The target is a type II toxin-antitoxin system RelE/ParE family toxin from Brevundimonas.

Target sequence: MSFEIRFSVAARADQQRLLDFIGEKSPNAAEHAYSVLLDAFRQLTEFPLSGRSVGSSRVYVTRFGQGGYVIKYRVYDDVVLVSRIFHSRENWRR

Starting antibody Fv, numbered sequentially along each chain: VH: EVQLVESGGGLMRPGGSLKLSCAASGFTFSDYGMSWVRQTPEKRLEWVAYIFGDGSKTYYADTEKGRFTISRDNAKNTLYLQLSSLKIEDTAMYYCVRVDGAFNYFDYWGQGTSVTVSS VL: DIKMTQSPSSMYASLGERVTFTCKASQDTFFGVSWFQQRPGKSPKTLIYRSNKLHDGVPSRFSGSGSGQDYSLTISSLEYEDMGVYFCLQNYLFKWTFGGGTKLELK

All structures and binding outcomes here are computed predictions, not laboratory measurements.

Trial 1. What is the predicted effect of heavy F52Y and light K53R on binding?

Result: Negative, and by a wide margin. In the starting design, heavy Phe52 rests against target Glu31, His32 and Ser35, while light Lys53 has no steady contact. The variant cannot be placed reliably on the target, so no new contacts explain the loss. The starting sequence remains the working design.

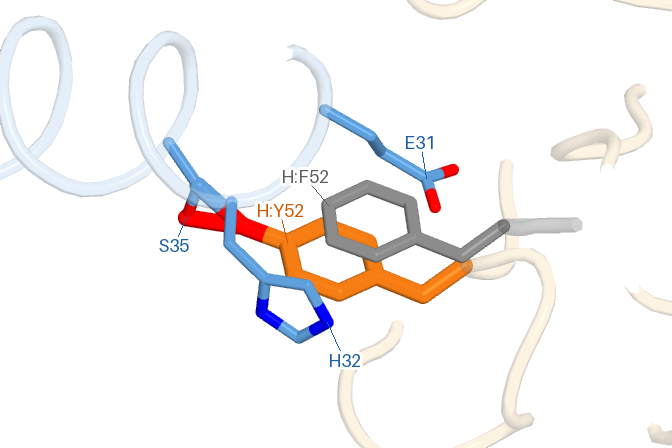
Heavy F52Y, with the old side chain in gray, the new one in orange, and target Glu31, His32 and Ser35 in blue. The close-ups each come from a single predicted structure, whose polar contacts are dashed; only those that persist from model to model count as bonds in the text.

Trial 2. How is predicted binding affected by heavy G101M and heavy A102R?

Result: Positively. The small original residues in CDR-H3 only graze the target. Heavy Met101 now lies against target Ala30, Glu31 and Tyr34, and heavy Arg102 reaches target Gly23, Lys25, Ser26, Pro27 and Ala30. The longer side chains probably fill unused space along this helix and loop, outweighing lost packing at target Gln16 and Asp20. Both substitutions enter the working design.

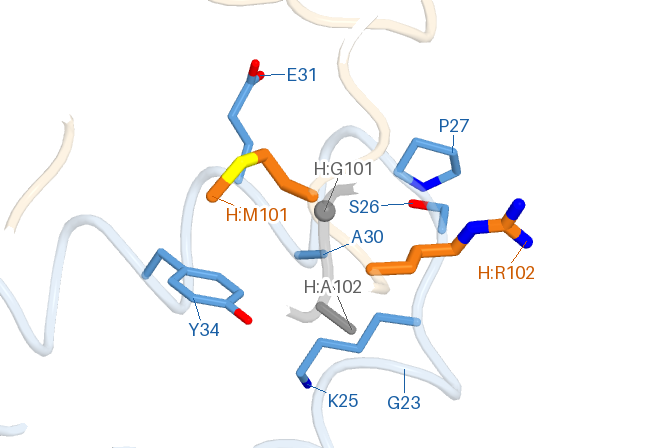
Heavy G101M and A102R beside target Gly23, Lys25, Ser26, Pro27, Ala30, Glu31 and Tyr34.

Trial 3. With heavy F52N and heavy D100I, would you expect a stronger or weaker binder?

Result: Much weaker, by prediction. Heavy Asn52 gives up the ring's packing against target Glu31 and Ser35 and only brushes target His32. Heavy position 100 hardly reaches the target with either side chain. The pose shifts, and heavy Gly53 loses its backbone hydrogen bond to target Glu31. A small polar group may be a poor replacement for a broad ring against this helix. Neither substitution is kept.

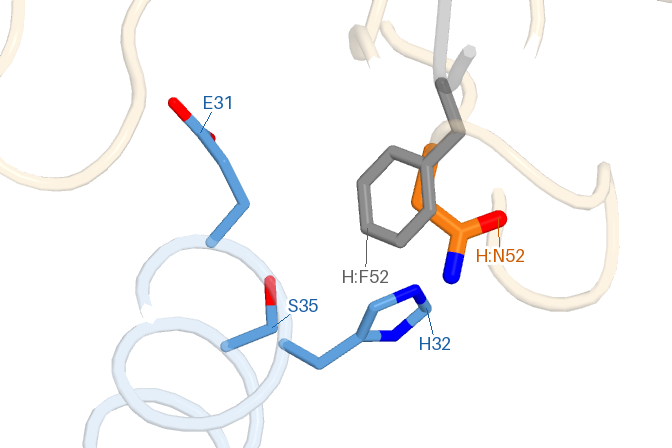
Heavy F52N with target Glu31, His32 and Ser35.

Trial 4. Would a variant with light T29N and light L93M be preferred over the working design?

Result: Yes, it is predicted to bind better. In CDR-L3, light Leu93 touches target Leu38 and Phe41. The more flexible methionine instead lies against target Phe41 and Arg42, with a backbone hydrogen bond to the latter. In CDR-L1, light Asn29 loses threonine's backbone hydrogen bond to target Arg12, but light Asp28 and Phe30 gain contacts with target Phe7 and Leu19, respectively. Heavy Lys57 also gains a salt bridge to target Asp39. The benefit may be spread across these adjustments, and both substitutions are carried forward.

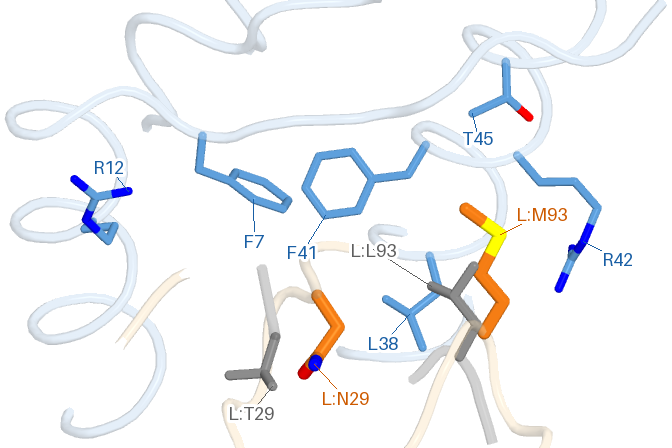
Light T29N and L93M among target Phe7, Arg12, Leu38, Phe41, Arg42 and Thr45.

Trial 5. True or false: heavy G53R and heavy K57H would cost the design some predicted binding.

Result: True, a great deal of it. Heavy Lys57 in CDR-H2 has a hydrogen bond to target Ser35 and a salt bridge to target Asp39, and the shorter, mostly neutral histidine makes neither. Heavy Arg53 keeps the backbone bond to target Glu31 and meets target Asn28, which loses its bond to heavy Ser30. Either substitution could be responsible, and both are dropped.

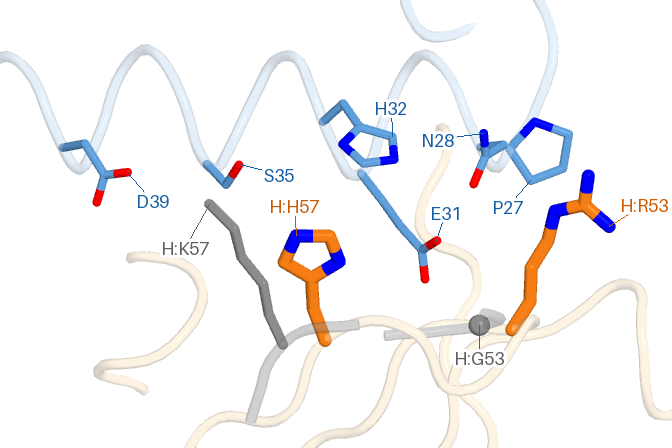
Heavy G53R and K57H near target Asn28, Glu31, His32, Ser35 and Asp39.

Trial 6. What effect do heavy Y32Q and light F31V have on modelled binding?

Result: Negative. Heavy Tyr32 in CDR-H1 sits against target Pro27, which glutamine only skims. Light Phe31 spans target Leu19, Tyr34 and Leu38, whereas valine reaches only the tyrosine. Each substitution takes an aromatic ring off a nonpolar surface, a plausible reason for the decline. The working design stands.

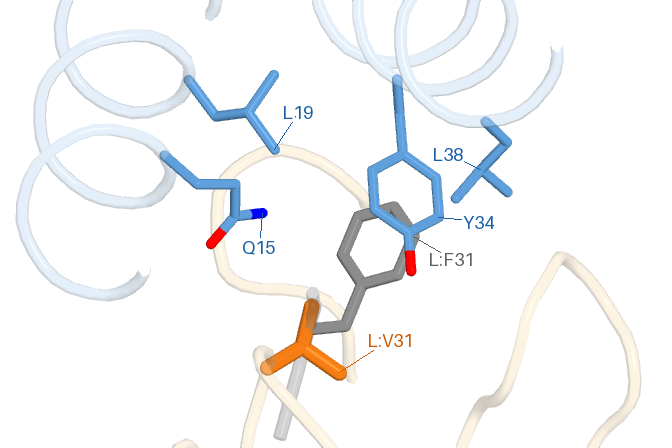
Light F31V with target Gln15, Leu19, Tyr34 and Leu38.

Trial 7. How do heavy F52L and heavy G53D affect computed binding?

Result: Very negatively. Heavy Leu52 keeps contact with target Glu31 but not Ser35. Heavy Asp53 retains the backbone bond to target Glu31 and adds a hydrogen bond to target His32, yet it brings a negative charge close to that same glutamate. Repulsion and reduced packing may both contribute, and neither substitution is retained.

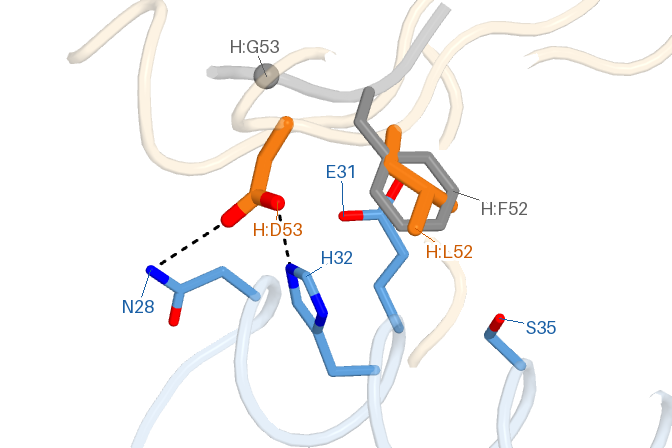
Heavy F52L and G53D beside target Asn28, Glu31, His32 and Ser35.

Trial 8. If heavy K57F and light R50F are made, is the binder stronger or weaker?

Result: It is predicted to be far weaker. Heavy Phe57 cannot make lysine's polar contacts with target Ser35 and Asp39. Light Arg50 in CDR-L2 hydrogen-bonds to target Gln16, touches target Leu19 and forms a salt bridge with target Asp20, while phenylalanine merely leans on the glutamine. Uncharged rings seem ill suited to these acidic sites. Both are set aside.

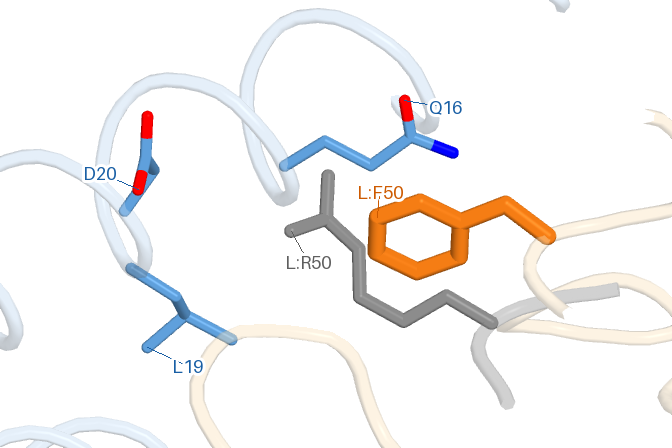
Light R50F with target Gln16, Leu19 and Asp20.

Trial 9. For engaging the target, would heavy Y50W with light M93E be preferred over the working design?

Result: No, predicted binding is about the same. Heavy Trp50 preserves tyrosine's hydrogen bond to target Glu31 and packs against target Tyr34. Light Glu93 leaves target Phe41 and Arg42 for target Leu38 and a backbone hydrogen bond to target Tyr34. Heavy Lys57 loses its salt bridge, while heavy Gly53 and Asp54 gain hydrogen bonds to target Asn28. Gains and losses appear to cancel, and the working design is unchanged.

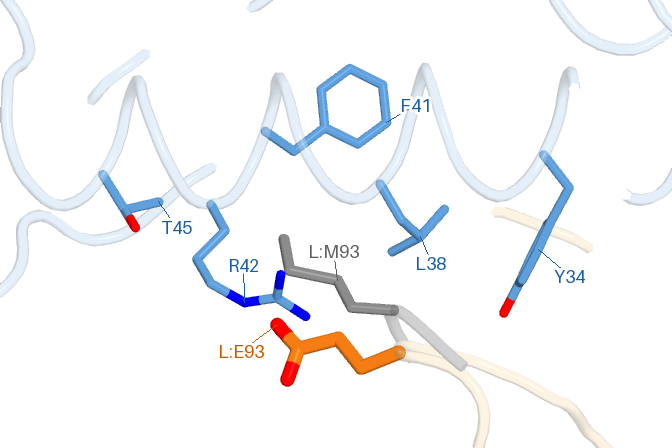
Light M93E among target Tyr34, Leu38, Phe41, Arg42 and Thr45.

Trial 10. True or false: light N29K and light F31Y would reduce expected binding.

Result: True, predicted binding falls. Light position 29 stays at the fringe of the interface. Light Tyr31 keeps target Leu19 and Tyr34 but trades target Leu38 for Gln16. Nearby, light Asp28 stops packing against target Phe7, and light Phe30 loses its backbone bond to target Gln15. The pair may unsettle the fit of CDR-L1, and it is not kept.

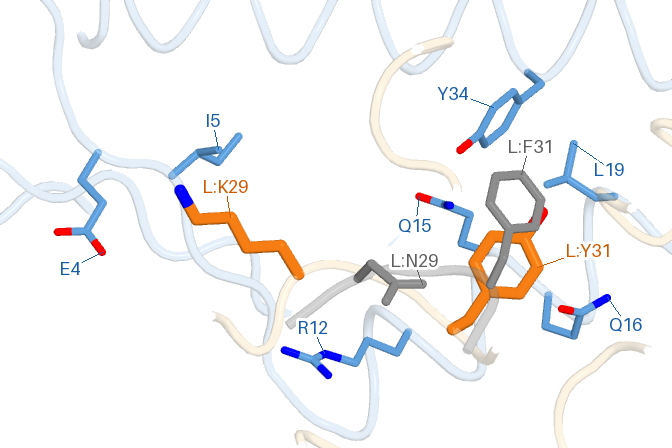
Light N29K and F31Y near target Glu4, Ile5, Gln16, Leu19 and Tyr34, with the old binder laid onto the new pose.

Trial 11. What is the effect of heavy K57L and heavy M101L on predicted binding?

Result: Negative, and strongly so. Heavy Leu57 forfeits the hydrogen bond to target Ser35 and the salt bridge to target Asp39. Heavy Leu101 touches target Glu31 and Tyr34 as methionine does, although heavy Arg102 slips away from target Lys25 and Ser26. The missing lysine is a likely cause, but a poorer CDR-H3 fit cannot be excluded. Both substitutions are dropped.

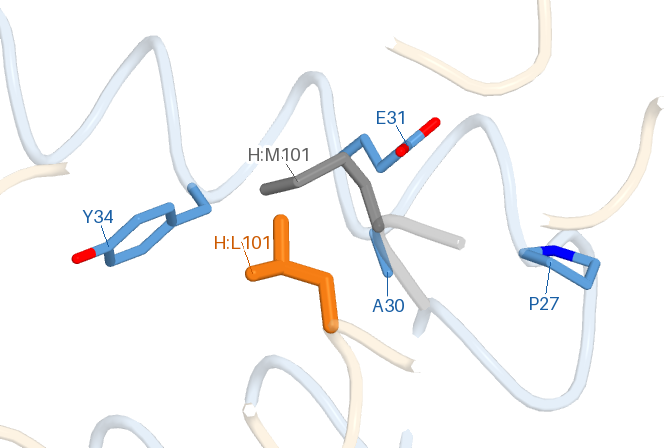
Heavy M101L with target Pro27, Ala30, Glu31 and Tyr34.

Trial 12. How is modelled binding affected by heavy F52Y and heavy R102A?

Result: Negatively, by a large margin. No dependable pose emerges, so the new contacts are unknown. Alanine is presumably too short to cover the stretch between target Gly23 and Ala30 as heavy Arg102 does, and tyrosine adds a hydroxyl to a ring that sits against target Glu31 and Ser35. The working design stays as it is.

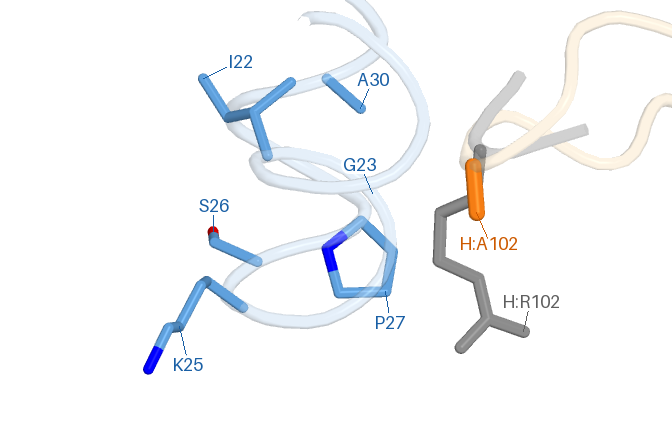
Heavy R102A beside target Gly23, Lys25, Ser26, Pro27 and Ala30.

Trial 13. Would heavy I51N and light N29E give a stronger or weaker binder?

Result: Weaker, according to the prediction. Heavy position 51 scarcely meets target Glu31 before or after. Light Glu29 gains a backbone hydrogen bond to target Arg12, but light Phe30 loses target Leu19 and light Arg50 loses its hydrogen bond to target Gln16. Contacts at the substituted positions do not explain the decline, which may be indirect. Neither substitution is adopted.

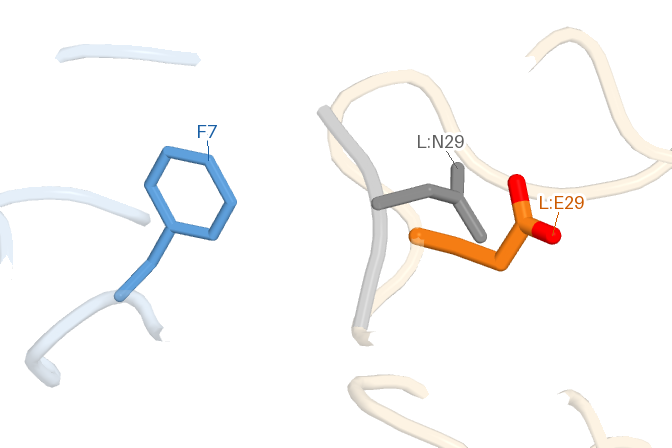
Light N29E with target Phe7.

Trial 14. Would a variant carrying heavy F52R and light R50S be preferred over the working design?

Result: No, the working design is predicted to bind far better. Heavy Arg52 forms a salt bridge with target Glu31 but leaves target Ser35, and heavy Gly53 and Lys57 lose their hydrogen bonds to those residues. Light Ser50 only grazes target Gln16 and gives up target Leu19 and Asp20. The new charge pair apparently cannot repay these losses, and both substitutions are discarded.

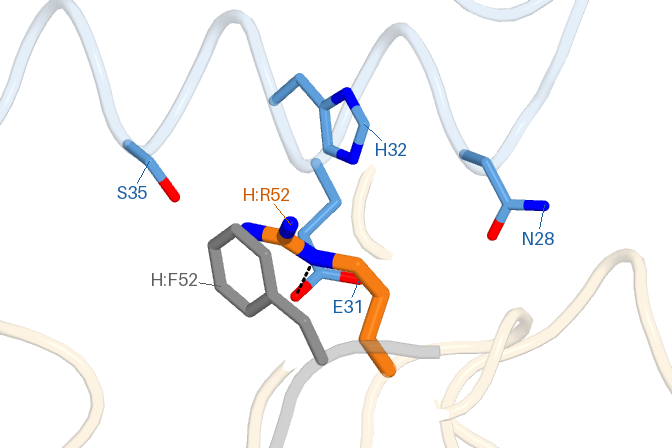
Heavy F52R near target Asn28, Glu31, His32 and Ser35.

Trial 15. True or false: heavy F52Y and light R50K would cost the design some of its binding.

Result: True, the predicted loss is large. Both substitutions are chemically conservative, yet the variant has no trustworthy pose, so contacts cannot show why. Lysine keeps the charge but may not reach target Gln16 and Asp20 as light Arg50 does. Heavy F52Y accompanies the same outcome with three different partners, which suggests, without proving, that its hydroxyl is poorly tolerated. Neither substitution is kept.

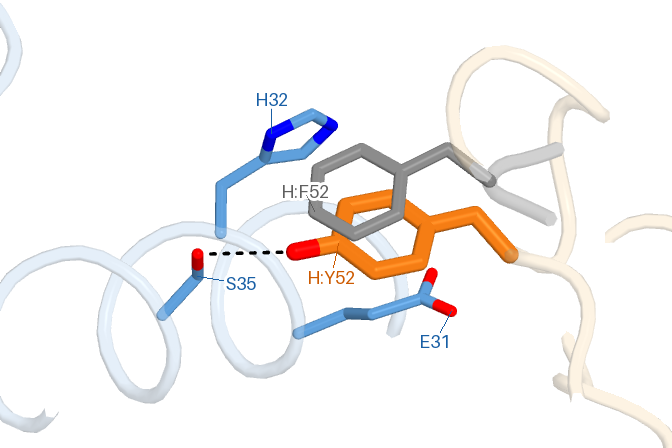
Heavy F52Y with target Glu31, His32 and Ser35.

The best design overall comes from trial 4 and carries heavy G101M and A102R with light T29N and L93M. It is predicted to bind far better than the starting design, with moderate confidence in the modelled interface.

Final sequence: VH: EVQLVESGGGLMRPGGSLKLSCAASGFTFSDYGMSWVRQTPEKRLEWVAYIFGDGSKTYYADTEKGRFTISRDNAKNTLYLQLSSLKIEDTAMYYCVRVDMRFNYFDYWGQGTSVTVSS VL: DIKMTQSPSSMYASLGERVTFTCKASQDNFFGVSWFQQRPGKSPKTLIYRSNKLHDGVPSRFSGSGSGQDYSLTISSLEYEDMGVYFCLQNYMFKWTFGGGTKLELK

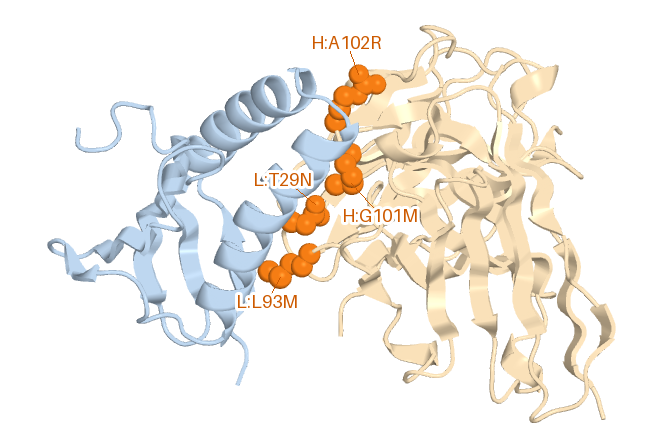
The whole final complex, with the target in pale blue, the binder in pale orange and the side chains that differ from the start as orange spheres.

What does this target want from a binder?

The predictions favor close packing along the target helix bearing Glu31, Tyr34, Ser35 and Leu38, with positive charges facing nearby aspartates. Substitutions are tried only in pairs, so preferences at single positions are inferences.

On the heavy chain, they favor phenylalanine at 52 and long side chains in CDR-H3: Met101 against the helix and Arg102 across the target loop at Lys25 and Ser26. Heavy Gly33, Tyr50 and Gly53 supply hydrogen bonds to target Glu31. On the light chain, Phe30, Phe31 and Phe94 cover the nonpolar patch around target Leu19, Tyr34 and Leu38, while light Met93, gained together with light Asn29, extends to target Phe41 and Arg42. Heavy Lys57 and light Arg50 provide the charges for target Asp39 and Asp20. Heavy 50 and light 93 show some latitude, at least as the tryptophan and glutamate pair.

The predictions argue against replacing heavy Phe52, even with tyrosine, and against giving up heavy Lys57, since every such variant fares far worse. Charged side chains at heavy 53 and replacements of light Arg50 also look risky, though each comes paired with a change at one of those sensitive positions. Valine or tyrosine at light 31 and alanine at heavy 102 likewise appear only in variants predicted to bind less well.